# A nanobody against single-stranded DNA-binding protein

The target is single-stranded DNA-binding protein: MQQIPVDTNGATLMVATPPQPKYSNPKTQERAADRGTGELLSTLDVLFVKDGNAEVVRVAVAESAISGELPMGAPVALTGLIARPWENEFNGQKRHGISFRAVAVMAVDAGGSKNIKAA

The starting binder, numbered sequentially rather than by an antibody scheme: QVQLVESGGGVVQPGRSLRLSCAASGFTSPIIIMGWYRQAPGKQRELVARIIILAGETNYADSVKGRFTISRDNSKNTMYLQMNSLKPEDTAVYYCAARALIRGTLSYPHWGQGTQVTVSS

The predicted pose of the binder on its target:
């Protein structure tokens, strides 16, 4: 599986949806966990603005690696952001997408820090 | 029902000003991006001005920088485009667009029906 590092330099990152538990089975409420560490995962949605482009991406992160309060609109820093292309088949149709994972997520000062400070 | 309604278009002489308004209604999810686009006959629709609401960032096409100003009234869910020093090349149908947060991503743009701006002597 290829992992593609995502460069956040020069980007404005803002919380679009606050962190929520990630489930491997929502019907049973079984929590998703990192396969290597066993740590429980959460997801948040992040507004990503760079070079006149804006997107919202859903980012998975270990729950223990989330720092600070992350309400909608809060500026954030992401450490170790990785994109992973995926492809599968559903009902005979190929589907593809990109998943995102970060090592850590932390709140930053209001005032527009563009991920230029380490936590 | 989601609606975007533009107003303020018209026929003006070069060098004059117009102010466009876009009233948004019926959105049940937060609007993240609002913008003005224009399309002249025989040309592709192009971005004129955009505001990225959460980031407080505005972007303008090079052809309108210094002449056009986008703004938003948070209390009324209304976006404006102040168009100063209008030129014949600004003649186009102007469209309001909005993108909302839907299921962890930005929606496809919702479009208004457009308002005509004609700049001629």
């Amino acid at each position: 599986m290829q992992q593609i590092p995502v460069d956040t330099n020069g980007a404005t990152l803002m919380v679009a949806t606050p962190p929520q538990p990630k489930y491997s089975n929502p019907k049973t409420q079984e929590r998703a966990a990192d396969r290597g560490t066993g740590e429980l995962l959460s997801t948040l949605d992040v507004l990503f603005v760079k070079d006149g482009n804006a997107e919202v991406v859903r980012v998975a992160v270990a729950e223990s690696a989330i720092s600070g309060e992350l309400p909608m609109g809060a500026p954030v820093a992401l450490t170790g952001l990785i994109a992973r292309p995926w492809e599968n088949e559903f009902n005979g149709q190929k589907r593809h997408g990109i998943s995102f994972r970060a090592v850590a997520v932390m709140a930053v000062d209001a005032g527009g820090s563009k991920n230029i400070k380490a936590a | 029902q989601v609606q975007l309604v533009e107003s303020g278009g018209g026929v003006v002489q070069p060098g004059r000003s117009l102010r466009l308004s876009c009233a948004a209604s019926g959105f049940t999810s937060p609007i993240i991006i609002m913008g003005w686009y224009r399309q002249a006959p025989g040309k592709q629709r192009e971005l004129v001005a955009r505001i990225i609401i959460l980031a407080g960032e505005t972007n303008y096409a090079d052809s309108v920088k210094g002449r056009f100003t986008i703004s938003r009234d948070n209390s009324k869910n209304t976006m404006y485009l102040q168009m100063n020093s209008l030129k014949p090349e600004d003649t186009a149908v102007y469209y309001c667009a909005a993108r909302a947060l839907i299921r962890g991503t930005l929606s496809y743009p919702h479009w208004g029906q457009g308002t005509q701006v004609t700049v001629s002597s």

All structures and changes in binding described here are computed predictions, not laboratory measurements.

## The binder's loops

Q: Binder Arg99, in the CDR3 loop, has no steady contact with the target. Does changing arginine 99 to tryptophan make for a better or a worse predicted binder?

A: A far worse one. The variant cannot be placed on the target with confidence. The contacts do not explain this, though the bulky ring may disturb the loop.

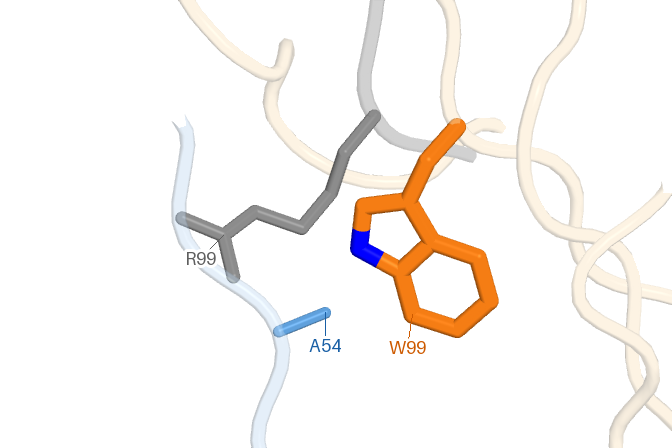
Arginine 99 to tryptophan near target Ala54, with the old side chain gray, the new one orange and the target's residues blue. Dashes in these pictures mark polar contacts in a single prediction; only those that persist from model to model count as bonds in the text.

Q: Binder Ser29, in CDR1, also lacks a steady contact. True or false: changing serine 29 to glycine loosens predicted binding.

A: True, it is predicted to bind less tightly, and its placement is uncertain. Glycine may make the loop too flexible beside binder Pro30, which rests on target Met72.

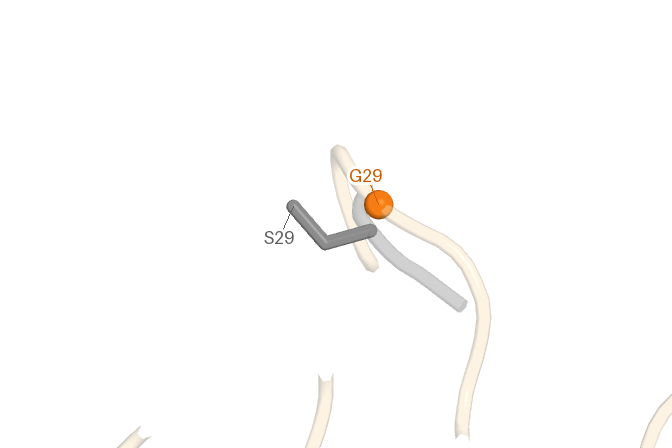
Serine 29 to glycine, with no target residue near enough to draw.

Q: Binder Gly104, in CDR3, grazes target Asp45, Val56, Val57 and Arg58. True or false: with glycine 104 to tyrosine, the design would outperform the running best.

A: False, it is predicted to underperform badly, with no reliable binding position. There is probably no room for a ring where the loop runs so near the target's strands.

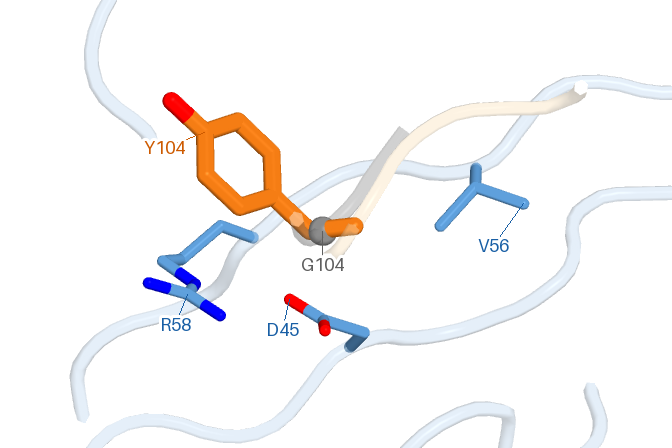
Glycine 104 to tyrosine, with target Asp45, Val56 and Arg58.

Q: Binder Glu57, in CDR2, lightly touches target Thr12 and Val49. Would you expect glutamate 57 to glycine to give a better or a worse binder?

A: A much worse one in the prediction, which finds no convincing complex. Losing the side chain may remove a useful polar contact and also slacken the backbone.

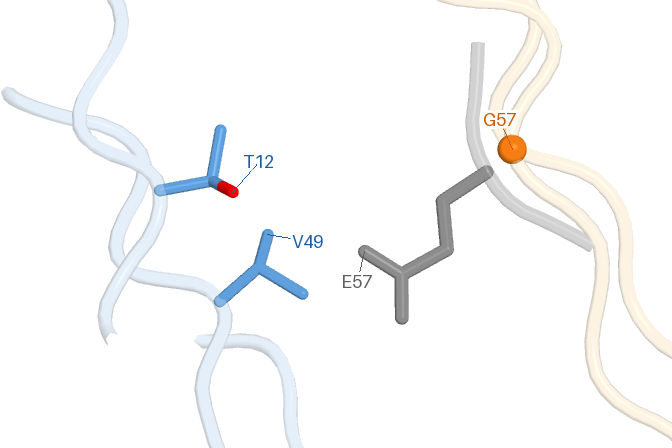
Glutamate 57 to glycine, overlaid on the earlier design's pose, with target Thr12 and Val49.

## The target's nonpolar surface

Q: Binder Ile52, in CDR2, sits against target Val49. True or false: isoleucine 52 to valine weakens predicted binding relative to the running best.

A: True, and by a lot. How the variant would dock is unclear. Valine is just one carbon smaller, which suggests that this hydrophobic contact needs isoleucine's full reach.

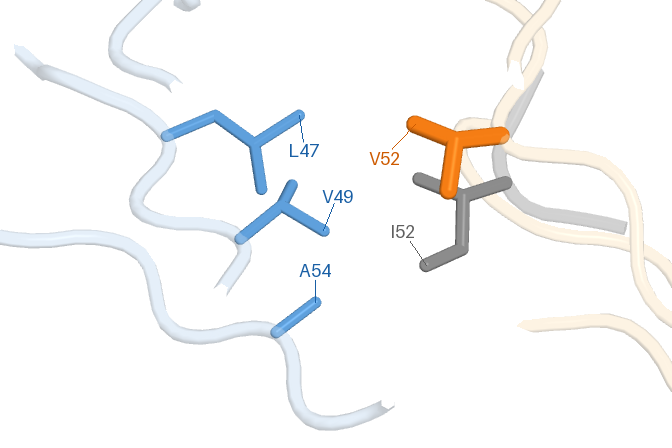
Isoleucine 52 to valine, with target Leu47, Val49 and Ala54.

Q: Binder Leu54, in CDR2, nestles against target Leu47 and Met72. True or false: changing leucine 54 to valine would beat the running best.

A: False, it falls far behind in predicted binding and has no dependable placement. Valine is shorter and branches nearer the backbone, so it probably cannot reach those nonpolar partners as well.

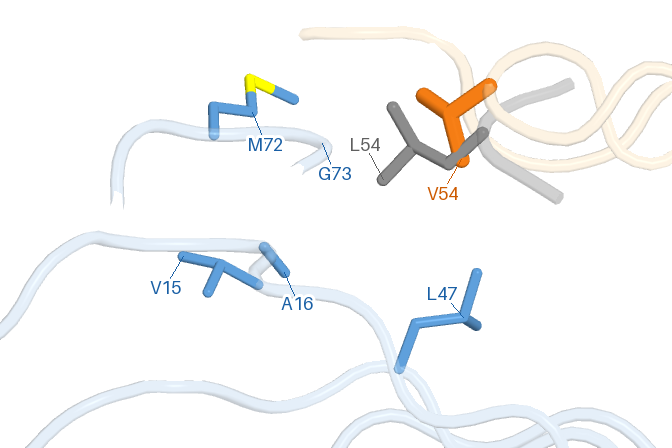
Leucine 54 to valine, overlaid on the earlier design's pose, with target Ala16, Leu47 and Met72.

Q: Binder Leu106, in CDR3, lies against target Glu55 and Val56. Does leucine 106 to tryptophan make the binder better or worse?

A: Far worse, as modelled, and the arrangement of the complex becomes doubtful. A spot on the strand that suits leucine may be too tight for a broad, rigid indole ring.

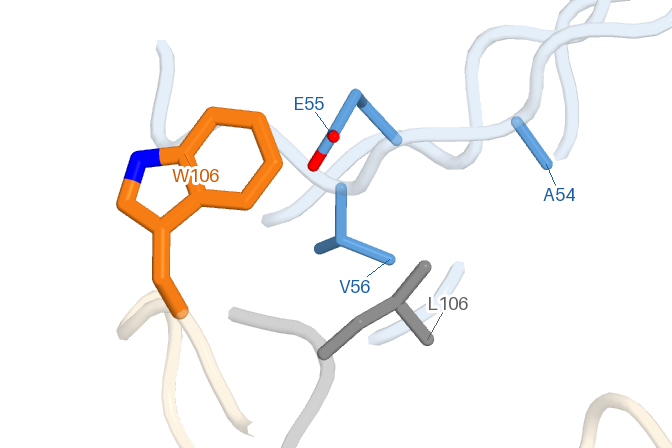
Leucine 106 to tryptophan, overlaid on the earlier design's pose, with target Ala54, Glu55 and Val56.

## Around target Met14, Ala16 and Asp45

Q: Binder Gly56, in CDR2, makes no consistent contact. True or false: with glycine 56 to tyrosine, predicted binding is weaker than for the running best, still the starting design.

A: False; it is predicted to bind more tightly, and the edit is carried forward. Tyr56 brushes target Met14, while binder Leu54 gains packing against target Met14 and Gly73. Since the ring's own contact is light, part of the benefit may come from seating the loop better.

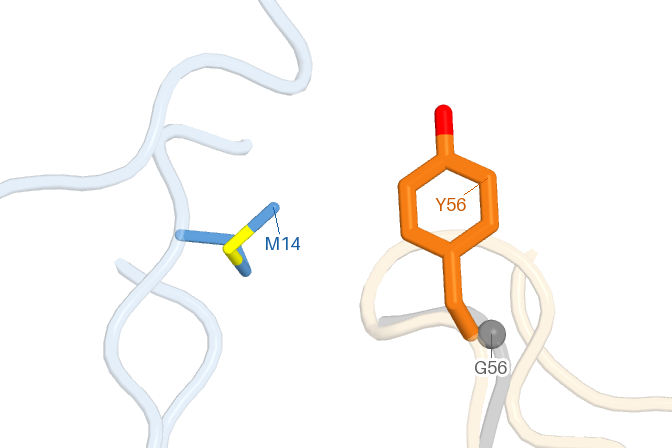
Glycine 56 to tyrosine, with target Met14.

Q: Binder Ile102, in CDR3, has no lasting contact with the target. True or false: adding isoleucine 102 to glycine would outperform the new running best.

A: True, it is predicted to do so, and this edit is also kept. Gly102 just reaches target Asp45, and the backbone of binder Gly104 gains a hydrogen bond to that aspartate. Glycine allows backbone angles that isoleucine resists, which may let the loop turn toward the carboxylate.

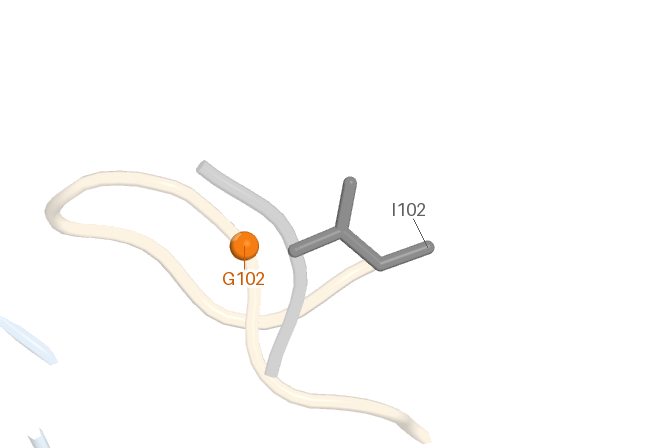
Isoleucine 102 to glycine, with no target residue near enough to draw.

Q: Binder Leu54 now sits among target Met14, Ala16, Leu47, Met72 and Gly73. Can you judge whether leucine 54 to phenylalanine gives a better or a worse binder?

A: A far worse predicted binder, with no trustworthy fit to the target. Phenylalanine is hydrophobic too, but larger and flatter. As the smaller valine also lost, this pocket seems to select for shape.

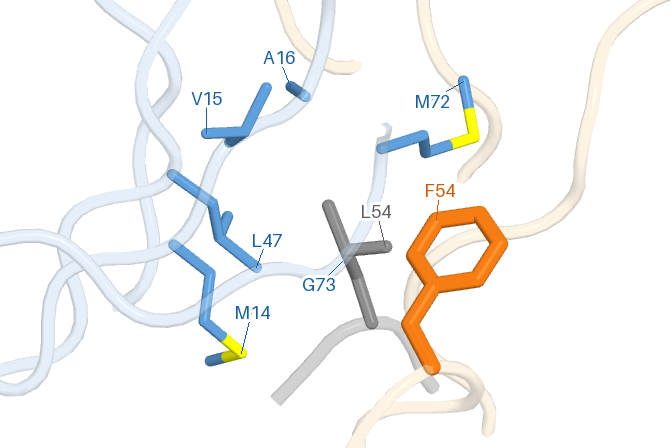
Leucine 54 to phenylalanine, with target Met14, Ala16, Leu47 and Met72.

Q: Binder Leu101, in CDR3, presses on target Ala16 and Val56. True or false: leucine 101 to glycine makes predicted binding less tight.

A: True, much less tight, and the binder's position is left unresolved. Unlike its neighbour Ile102, this leucine covers nonpolar target surface, so removing it probably costs an anchor.

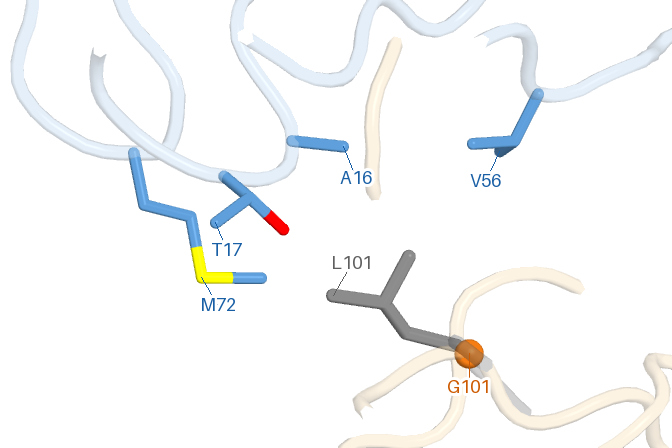
Leucine 101 to glycine, overlaid on the earlier design's pose, with target Ala16, Thr17, Val56 and Met72.

Q: Binder Leu54 still occupies the pocket lined by target Met14, Ala16, Leu47, Met72 and Gly73. True or false: leucine 54 to tyrosine would improve on the running best.

A: False, it is predicted to do far worse, and no clear binding mode emerges. Tyrosine likely shares phenylalanine's poor fit, and it brings a hydroxyl that is costly to bury among nonpolar groups.

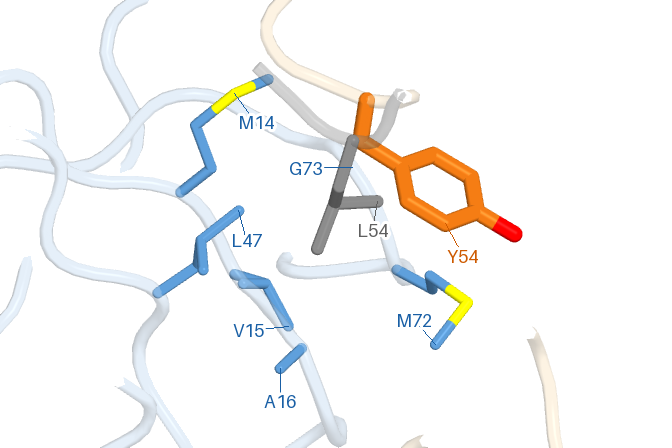
Leucine 54 to tyrosine, with target Met14, Ala16, Leu47 and Met72.

## Light and polar contacts along the strands

Q: Binder Ile33, in CDR1, only skims target Ala54. Does isoleucine 33 to valine yield a better or a worse binder?

A: A far worse one, by prediction. Val33 still skims target Ala54, but the binder shifts, and its Tyr56 loses the packing it has by now established on target Met14. Ile33 may support the loops in a way that its light target contact does not reveal.

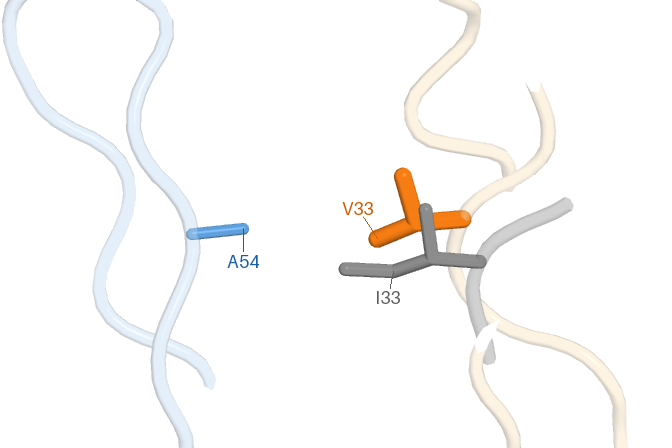
Isoleucine 33 to valine, with target Ala54.

Q: Binder Ala55, in CDR2, is in faint contact with target Thr12, Met14, Leu47 and Val49. True or false: alanine 55 to valine weakens predicted binding.

A: True, it is expected to bind less tightly. Val55 does settle against target Thr12 and Met14, but binder Leu54 loses its packing on Met14 and Ala16, and binder Tyr56 its packing on Met14. The extra bulk appears to prop its neighbours away from the target.

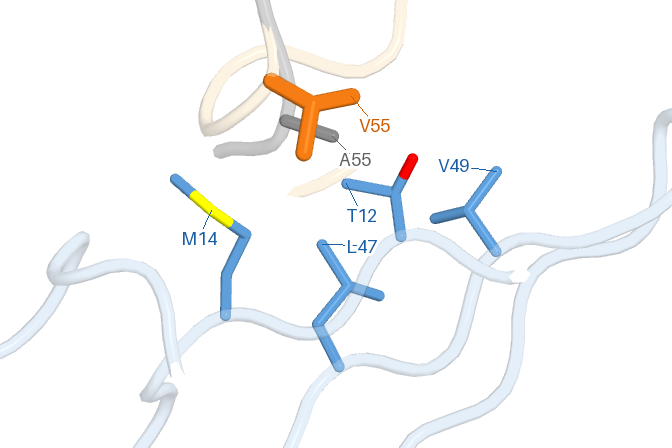
Alanine 55 to valine, with target Thr12, Met14, Leu47 and Val49.

Q: Binder Arg103, in CDR3, brushes target Asp45 and Arg58. True or false: arginine 103 to glutamate would outperform the running best.

A: False, predicted binding is far poorer, and the docking is unreliable. A negative charge might suit target Arg58, but it may also repel target Asp45, to which this loop is hydrogen bonded.

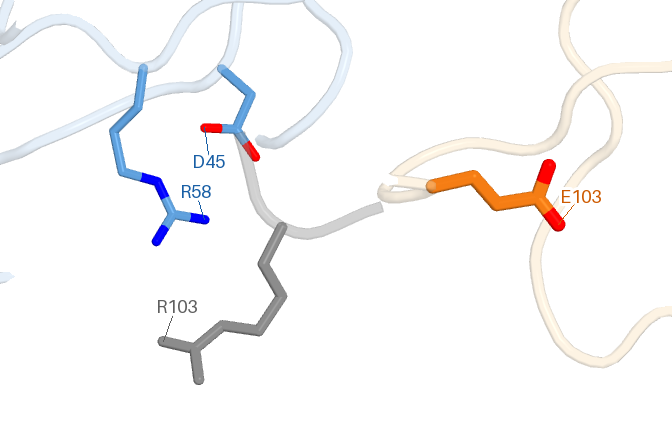
Arginine 103 to glutamate, overlaid on the earlier design's pose, with target Asp45 and Arg58.

Q: In the running best, binder Glu57 forms a hydrogen bond with target Thr12. Is the binder better or worse after changing glutamate 57 to leucine?

A: Worse, as computed. Leu57 only grazes target Thr12 and Val49. Binder Tyr56 also loses its packing on target Met14, and binder Gly104 its hydrogen bond to target Asp45. With glycine losing here too, the position seems to need a polar side chain.

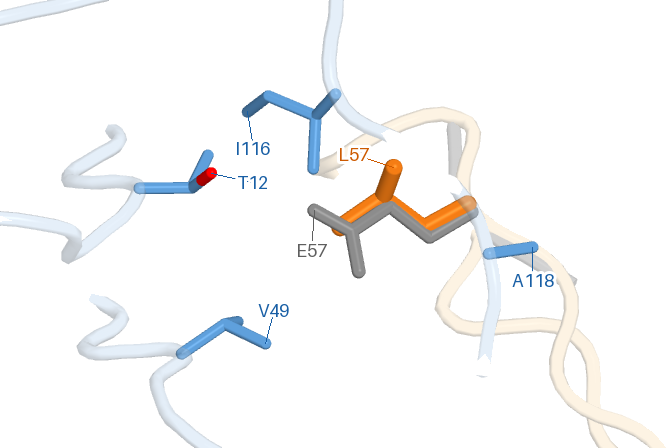
Glutamate 57 to leucine, with target Thr12, Val49, Ile116 and Ala118.

Q: Binder Arg99 now lightly touches target Ala54. True or false: arginine 99 to histidine gives weaker predicted binding than the running best.

A: True, far weaker, with no well-defined placement. So light a contact hardly explains the loss. The results for histidine and tryptophan together suggest that arginine's flexible chain or its charge helps to shape CDR3.

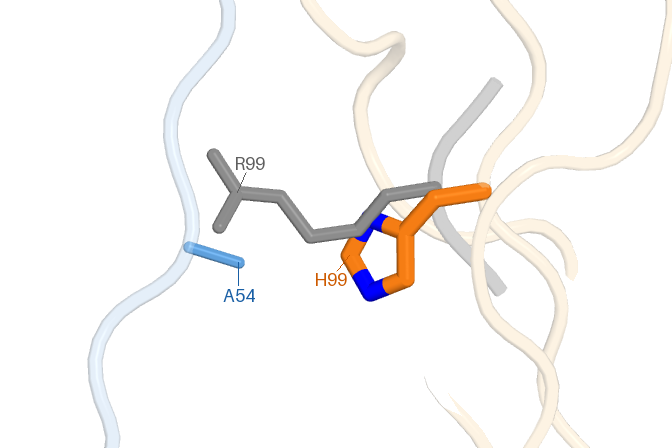
Arginine 99 to histidine, with target Ala54.

Q: Binder Thr105, in CDR3, makes glancing contact with target Val56. True or false: threonine 105 to arginine would outperform the running best.

A: True, it is predicted to bind better, and the edit is kept. Arg105 likewise only brushes target Val56, so the contacts leave the gain unexplained.

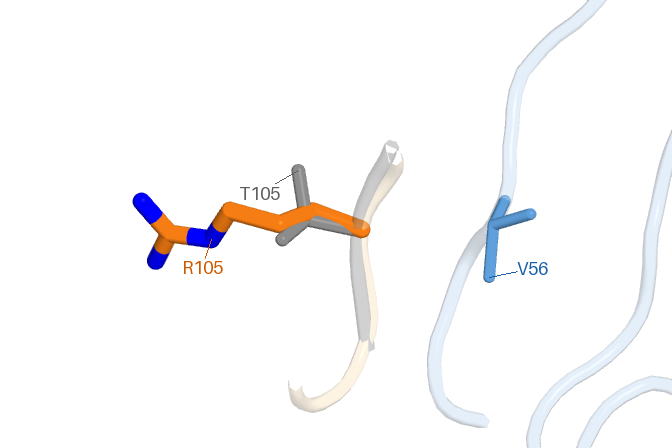
Threonine 105 to arginine, with target Val56.

## The whole interface

The best design overall combines glycine 56 to tyrosine, isoleucine 102 to glycine and threonine 105 to arginine. It is predicted to bind far better than the start, and its interface is modelled with confidence.

Its sequence is: QVQLVESGGGVVQPGRSLRLSCAASGFTSPIIIMGWYRQAPGKQRELVARIIILAYETNYADSVKGRFTISRDNSKNTMYLQMNSLKPEDTAVYYCAARALGRGRLSYPHWGQGTQVTVSS

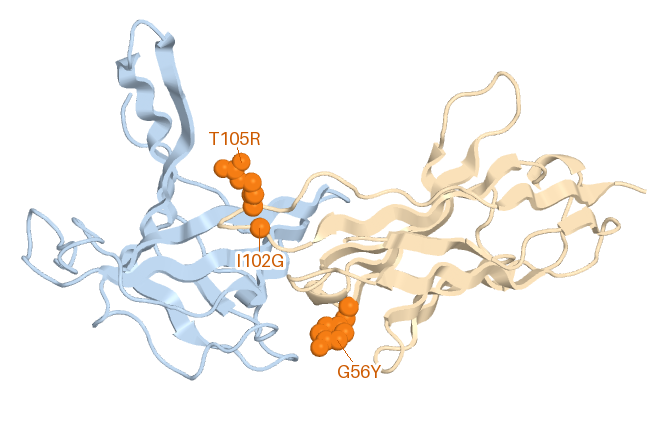
The final complex, with the target pale blue, the binder pale orange and the side chains that differ from the start as orange spheres.

The predictions favor a binder that covers the target's nonpolar strand surface with well-fitted aliphatic side chains. Binder Leu54 fills the pocket of target Met14, Ala16, Leu47, Met72 and Gly73. Binder Ile52 meets target Val49, binder Leu101 covers target Ala16 and Val56, and binder Leu106 lies along target Glu55 and Val56. Binder Pro30 and Ile32, neither of them varied, rest on target Met72 and Leu47 respectively.

Around this core, the favored CDR2 has a small residue at 55, a tyrosine at 56 against target Met14, and a glutamate at 57 to hydrogen bond with target Thr12. Its Arg50, also untested, forms a hydrogen bond to the backbone of target Gly52. The favored CDR3 has glycines at 102 and 104, which probably let its backbone reach target Asp45. It also has arginines at 99, 103 and 105, even though Arg103 lies near the like charge of target Arg58.

In the binder, the predictions argue against shortening Ile33, Ile52, Leu54 or Leu101, and against aromatic rings at 54, 99, 104 or 106. They also disfavor glycine at 29, extra bulk at 55, loss of the polar side chain at 57 and a negative charge at 103.